The target is a DNA binding protein with this sequence: MNMYRVIEMYGDFEPWWFLEGWEEDIVASRKFDQYYDALKYYKTCWFRLEQESPLYKSRSDLMTIFWDPEDQRWCDECDEYLQQYHSLALLQDEQVIPDEKLRSGYEKQTSQERNRSCRMKLK

The starting design is a 63-residue minibinder: NFSREEEREIRMALRRAIQQYRSYLEREGITAQQILRAFRRFGVDEVFRRLEEPGALEALIAQ

The two are predicted to dock like this:
């Protein structure tokens, strides 16, 4: 019996690095007993977050970052600005979903598309 | 007997490496754990030198 969790995060790094303390970036989470209920919720959150940021990178393992290039935070320790990411992840038993659940159609990103933010960045 | 300062420095270096080289690391499938191990074995400066040359870090990690 598996537990599924859909998490929303905000912080300095993409969720797939699992850096020490990554759980501190979680801003919302919801647990599910059924994978397809978690997947449905993941998709609902995905479309909402897409409307809020100009760029995204979605992976087949059900993790996505959403970001705005202007959303950066100064890091004294790094002596530089760090890109901030709004992130979404669907985890199985607190881990990346297993290979049999990978969804290749979810592998995509806003590589060259800048419709919502193109004018703002140029101006 | 560890040094908390040394471990903290290594983790900060990991964050910098990911920030500066994320596209490369993702393309090559290099994990955070692989980078941490390289930092501990070869030192932070050496790993960053290897990140400046295509393929050099992969060769180091494969050892």
């Amino acid at each position: 019996m598996n537990m599924y969790r859909v998490i929303e995060m905000y912080g300095d790094f993409e969720p797939w690095w699992f850096l020490e303390g990554w759980e501190e970036d979680i801003v919302a989470s919801r647990k599910f007993d059924q994978y397809y209920d978690a997947l449905k919720y993941y998709k609902t959150c995905w479309f909402r977050l897409e409307q809020e940021s100009p760029l995204y990178k979605s992976r087949s393992d059900l993790m996505t970052i959403f970001w705005d290039p202007e959303d950066q935070r100064w890091c004294d320790e790094c002596d530089e600005y760090l890109q901030q990411y709004h992130s979404l992840a669907l985890l199985q038993d607190e881990q990346v979903i297993p290979d049999e659940k990978l969804r290749s159609g979810y592998e995509k990103q806003t590589s060259q598309e800048r419709n919502r933010s193109c004018r703002m960045k140029l101006k | 007997n560890f040094s908390r300062e040394e471990e903290r420095e290594i983790r900060m270096a990991l964050r910098r490496a990911i920030q500066q080289y994320r596209s490369y690391l993702e393309r090559e499938g290099i994990t955070a754990q692989q980078i941490l191990r390289a930092f501990r074995r070869f030192g932070v400066d050496e790993v960053f030198r290897r990140l400046e040359e295509p393929g050099a870090l992969e060769a180091l990690i494969a050892q």

The site on the target mixes greasy and charged side chains. F13, W16, W17, L19, L82 and Y85 offer hydrophobic surface, alongside the acidic E14, E20, E77 and E80 and the basic K57. The binder lays its first helix across this site, making contacts from R11 through E26. Every structure and outcome here is a computational prediction, and none comes from an experiment. Each mutant is made from the running best and compared with it.

The binder's E26, in helix 1, rests against target W16 and W17, hydrogen bonds to W16 and forms a salt bridge with K57, though it also sits near the like-charged E14. Does E26V disrupt the binder's association with the target? Yes, predicted association is weaker, so E26 stays. The mutant has no reliable bound position to inspect, but a short, uncharged valine presumably cannot replace the glutamate's polar contacts.

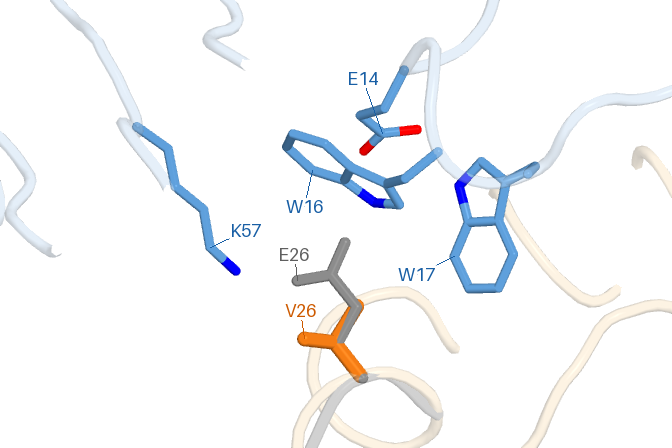
E26V laid onto the earlier design's pose, with the old side chain in gray, the new one in orange, and target E14, W16, W17 and K57 in blue. Dashes in these pictures mark polar contacts in a single prediction; the discussion ignores those that don't recur across predictions.

Two turns back along the helix, the binder's Q19 touches target L82. Is Q19R one to keep or toss, binding-wise? Keep: predicted binding improves greatly, and this becomes the running best. Arginine still meets L82, adds contact with F13 and forms a salt bridge with E80, while binder E26 loses its hydrogen bond to W16. The long side chain probably suits a spot where hydrophobic surface leads to an acid.

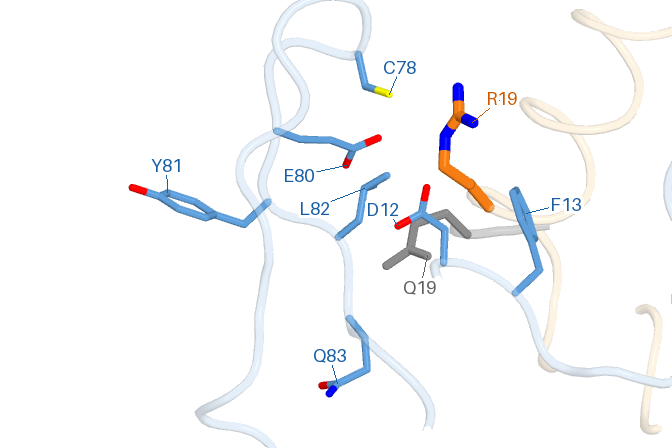
Q19R, with nearby target residues including F13, C78, E80 and L82.

The binder's L14, also in helix 1, lies against target L19. Does L14K hurt binding? Yes, it is predicted to hurt badly. Lysine gives up L19 and only grazes target E20. Elsewhere, binder R11 loses its salt bridge to E20, R15 its contact with L19, and E26 its contact with W16. Putting a charge in place of a hydrophobic contact seems to loosen much of the helix's hold.

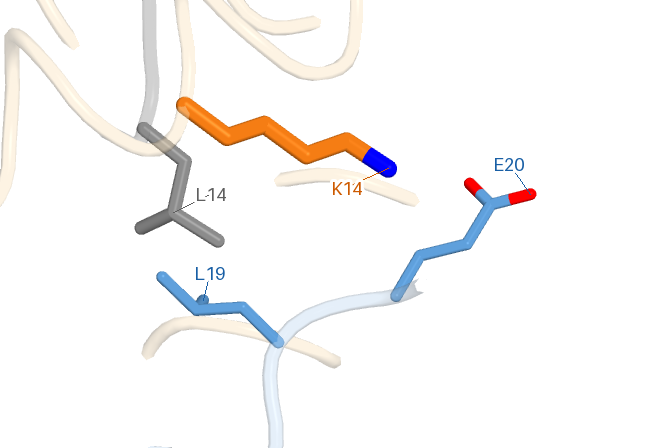
L14K beside target L19 and E20.

In the middle of the binding face, the binder's I18 nestles among target F13, W17 and L19. Does I18M disrupt the association? Yes, severely in the prediction, which finds no dependable placement for the binder. Methionine is hydrophobic too, but its longer, flexible chain may be a poor match for the space that branched isoleucine fills.

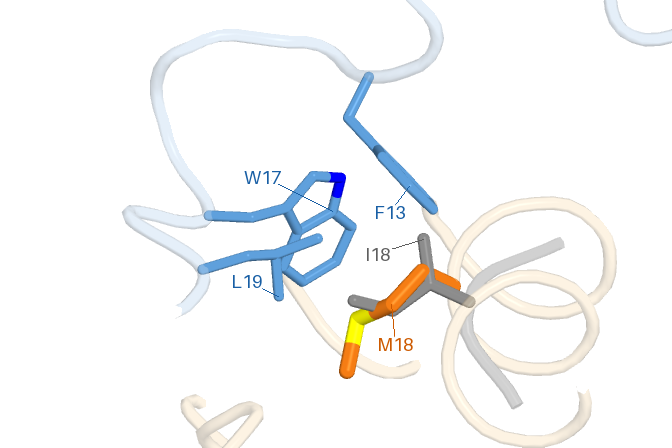
I18M among target F13, W17 and L19.

One turn along, the binder's R22 lies against target E14 and forms a salt bridge with it. R22W: keep or toss? Toss, because modelled binding is far worse. Where this mutant would sit is uncertain, but tryptophan cannot pair with the charge on E14, and its rigid rings may be hard to accommodate.

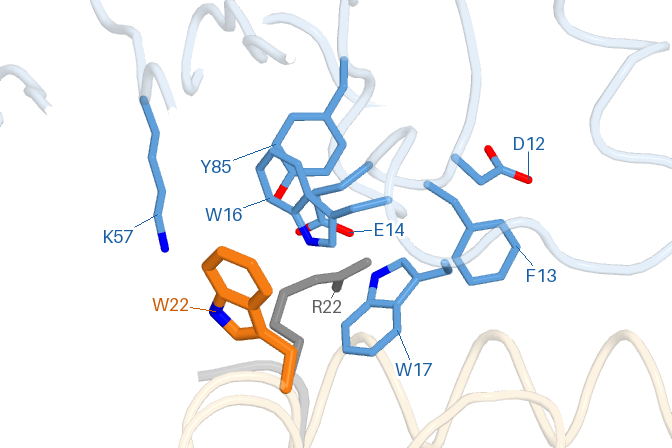
R22W, with surrounding target residues including E14, W16, W17 and Y85.

At the near end of the binding face, the binder's R11 contacts target E20 and makes a salt bridge to it. Does R11D hurt binding? No, it is predicted to help, and R11D joins Q19R in the running best. The aspartate only brushes E20. These contacts don't explain the gain, since trading a salt bridge for two neighbouring acids would usually be a cost.

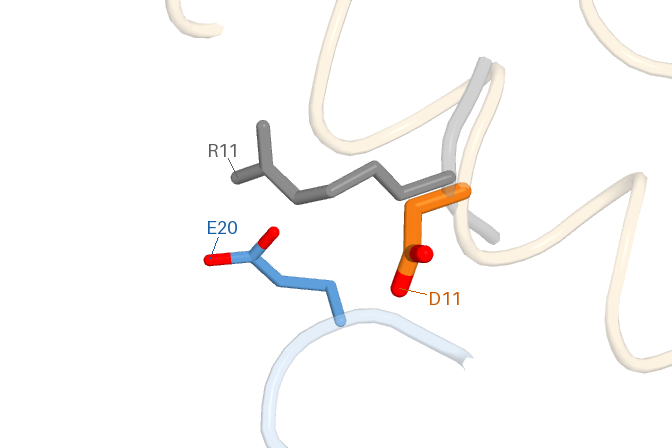
R11D next to target E20.

The binder's R4 sits near the start of helix 1 and has no consistent contact with the target. Does R4P disrupt the association? No, computed association is about the same, and the running best keeps R4. Proline makes no lasting contact either. It often breaks helices, but may be tolerated this close to the beginning of one.

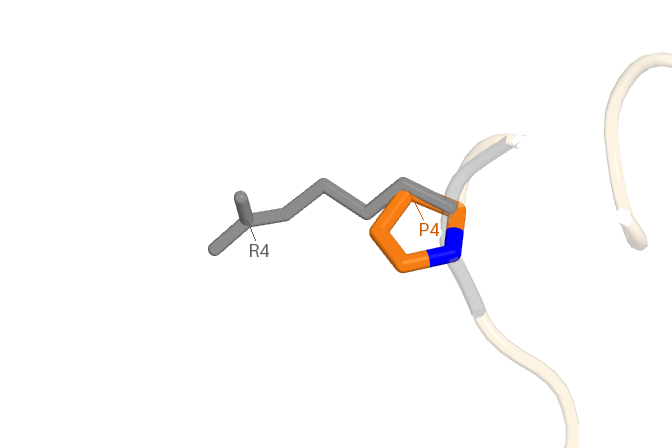
R4P, with no target residue close enough to draw.

The binder's R19 now lies against target F13, C78 and L82 and pairs with E80. Should we keep or toss R19M? Toss, as predicted binding worsens. Methionine still touches F13, C78 and L82, but the salt bridge is gone. That suggests arginine's charge adds something here that hydrophobic packing alone does not supply.

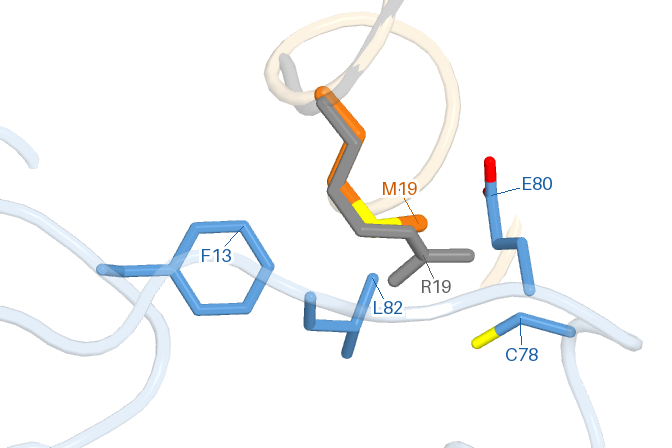
R19M with target F13, C78, E80 and L82.

Does R4A, which trims the binder's off-interface arginine in helix 1 down to a methyl group, hurt binding? No, predicted binding is essentially unchanged, and the mutation is not carried forward. Alanine finds no regular partner on the target. With arginine, proline and alanine all faring alike, this side chain probably matters little to the interface.

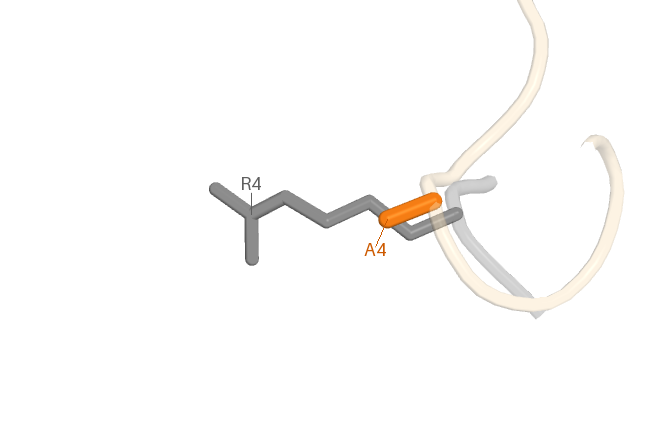
R4A, with no target residue within drawing distance.

Does I18A, which shortens the binder side chain lying among target F13, W17 and L19, disrupt the association? Yes, modelled association is far weaker, and I18 stays. No trustworthy bound arrangement emerges. Alanine is probably too small to reach across this hydrophobic cluster, and would leave a gap in the middle of the interface.

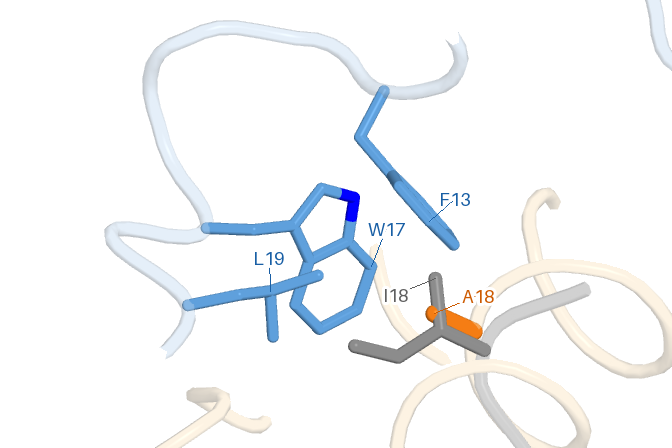
I18A with target F13, W17 and L19.

I18F puts an aromatic ring where the binder's isoleucine meets target F13, W17 and L19. Keep or toss? Toss: binding is predicted to be far worse, and the binder cannot be placed with any certainty. A ring might seem a natural partner for F13 and W17, but phenylalanine is probably too broad for the available space.

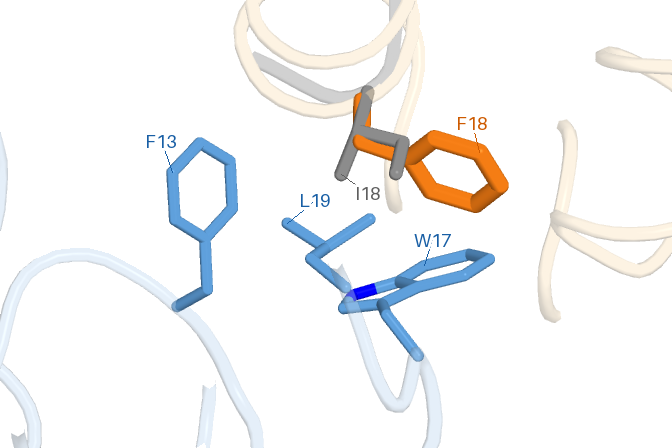
I18F laid onto the earlier design's pose, with target F13, W17 and L19.

Does R22Y, which replaces the binder arginine that pairs with target E14, hurt binding? Yes, predicted binding suffers greatly. Tyrosine touches target E14, W17 and R116, but makes no salt bridge. The binder shifts, and its E26 moves away from the like-charged E14 while also losing contact with W16 and W17. Together with R22W, this suggests that an aromatic ring is a poor substitute for a flexible, positive side chain here.

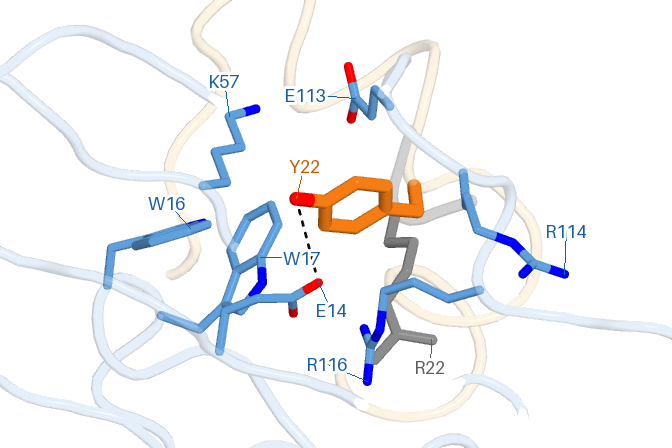
R22Y, with nearby target residues including E14, W16, W17 and R116.

In the running best, R15 of helix 1 lies across target F13 and L19 and hydrogen bonds to the backbone of E20. Does R15Q disrupt the association? Yes, computed association falls sharply, so R15 stays. Glutamine holds on to F13 alone. Although it can donate hydrogen bonds, it probably lacks the reach to cover L19 and meet the E20 backbone.

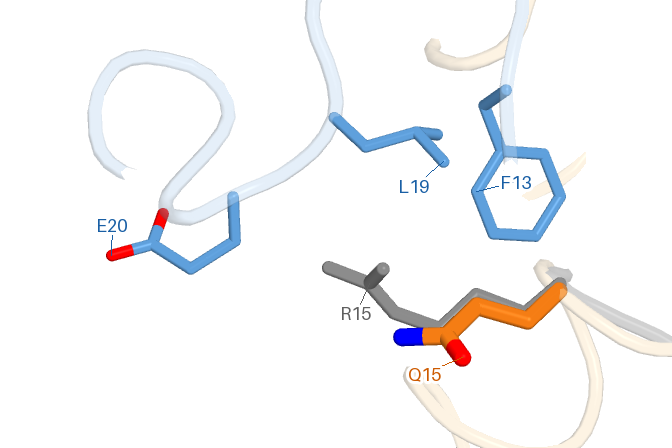
R15Q beside target F13, L19 and E20.

L14Y swaps the binder leucine resting on target L19 for a larger, aromatic residue. Keep or toss, binding-wise? Toss, since predicted binding is much worse. Tyrosine still touches L19 and even adds a hydrogen bond to the backbone of target W17, so the contacts alone don't account for the loss. Taken with L14K, it may mean that this spot prefers a compact, wholly nonpolar side chain.

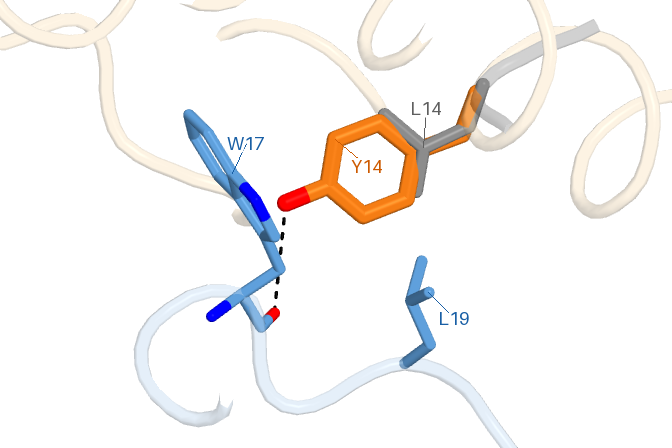
L14Y beside target W17 and L19.

Does I18L, which merely moves a branch on the binder side chain facing target F13, W17 and L19, hurt binding? Yes, and the predicted loss is large. Leucine touches the same target residues, so no missing partner explains it. The likely difference is finer: isoleucine branches closer to the backbone, and that shape may fit the cluster more snugly.

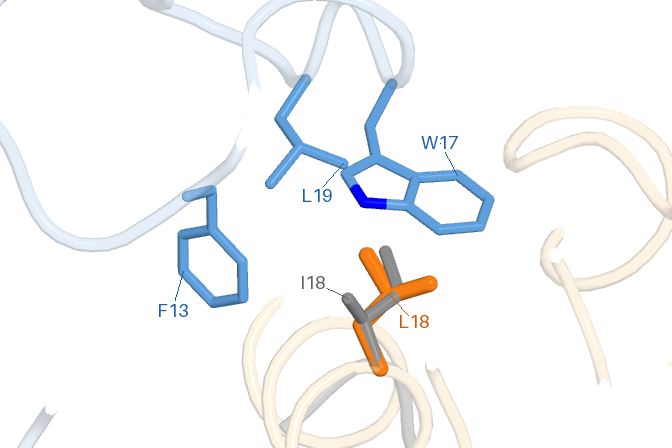
I18L among target F13, W17 and L19.

Does I18Y disrupt the association, given that the binder's isoleucine lies against target F13, W17 and L19? Yes, association is expected to be far weaker, and the running best stands. The prediction yields no convincing bound position. Tyrosine probably shares phenylalanine's problem of bulk, and it also brings a polar hydroxyl to a greasy site.

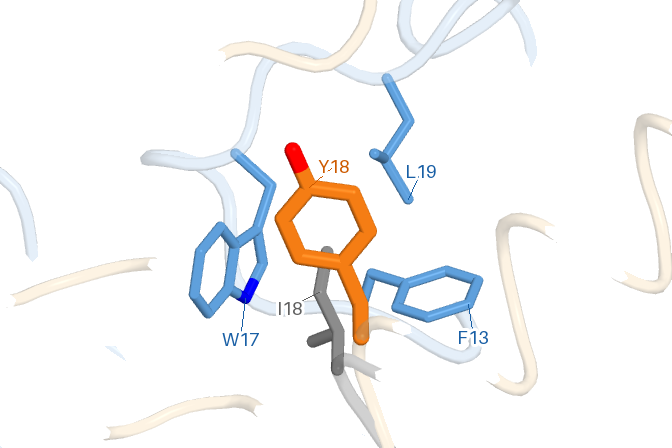
I18Y with target F13, W17 and L19.

The binder's F39 belongs to helix 2 and makes no sustained contact with the target. F39M: keep or toss? Keep. Predicted binding improves, and the running best now carries R11D/Q19R/F39M. Methionine has no regular target contact either, so direct contacts don't explain the gain. It might alter how the binder's own helices fit together, but that is a guess.

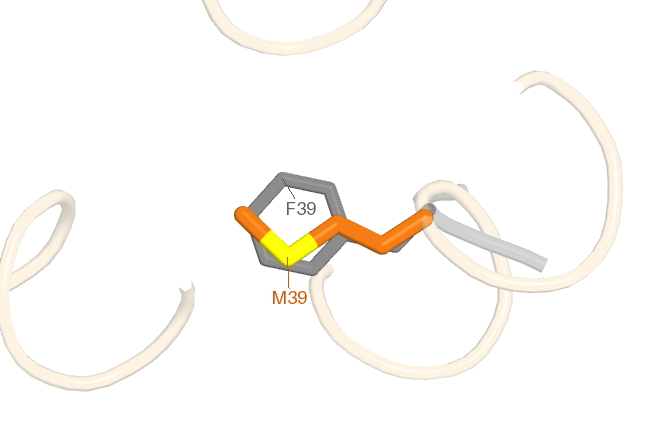
F39M, with no target residue near enough to show.

With M39 in place, the binder's I18 still meets target F13, W17 and L19. Does I18Y hurt binding in this background? Yes, modelled binding is again far worse, with no reliable placement of the binder, and isoleucine stays. The change in helix 2 apparently does nothing to make room for tyrosine.

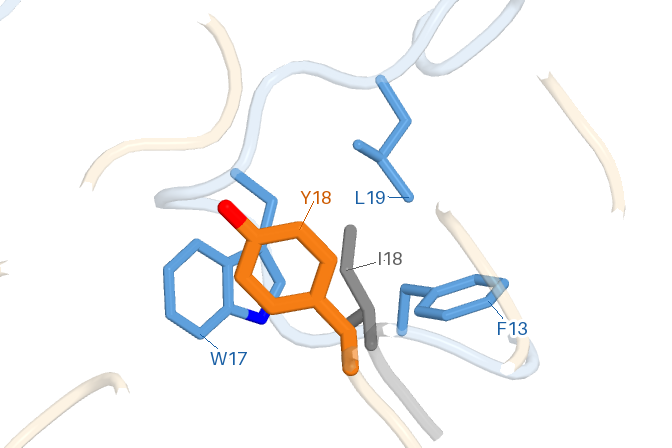
I18Y in the design carrying M39, with target F13, W17 and L19.

The best design of the series is R11D/Q19R/F39M, which has a confidently modelled interface and is predicted to bind far better than the start. Its sequence is: NFSREEEREIDMALRRAIRQYRSYLEREGITAQQILRAMRRFGVDEVFRRLEEPGALEALIAQ

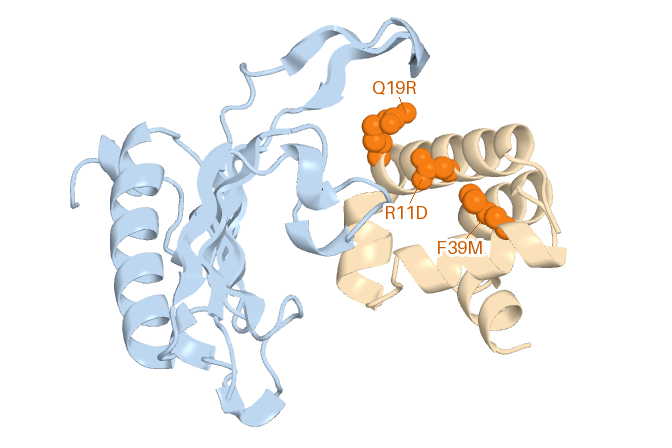
The whole final complex, with the target in pale blue, the binder in pale orange, and the side chains changed by R11D/Q19R/F39M as orange spheres.

So what does this target want from a binder? The predictions favor a helix with closely fitted aliphatic side chains against target F13, W17 and L19. At the centre is binder I18, where smaller, longer and aromatic replacements all fare far worse, as does even leucine. Binder L14 covers target L19 and is strongly preferred over lysine or tyrosine. Binder L25 and, from helix 2, A32 also touch target W17 in the final model, though neither is varied here.

Around that core, the predictions favor arginines with specific partners: binder R15 reaching the backbone of target E20, R19 pairing with E80, and R22 pairing with E14. Binder position 26 does better with glutamate, which lies against target W16 and W17 and pairs with K57, than with valine. Positive charge isn't favored everywhere, however. Aspartate is preferred to arginine at binder position 11, and methionine to phenylalanine at 39, both for reasons the contacts don't reveal, while position 4 tolerates both replacements tried. The changes to avoid, by these predictions, are reshaping the binder's side chains at 14 and 18 and swapping its charged residues at 15, 19, 22 and 26 for neutral ones.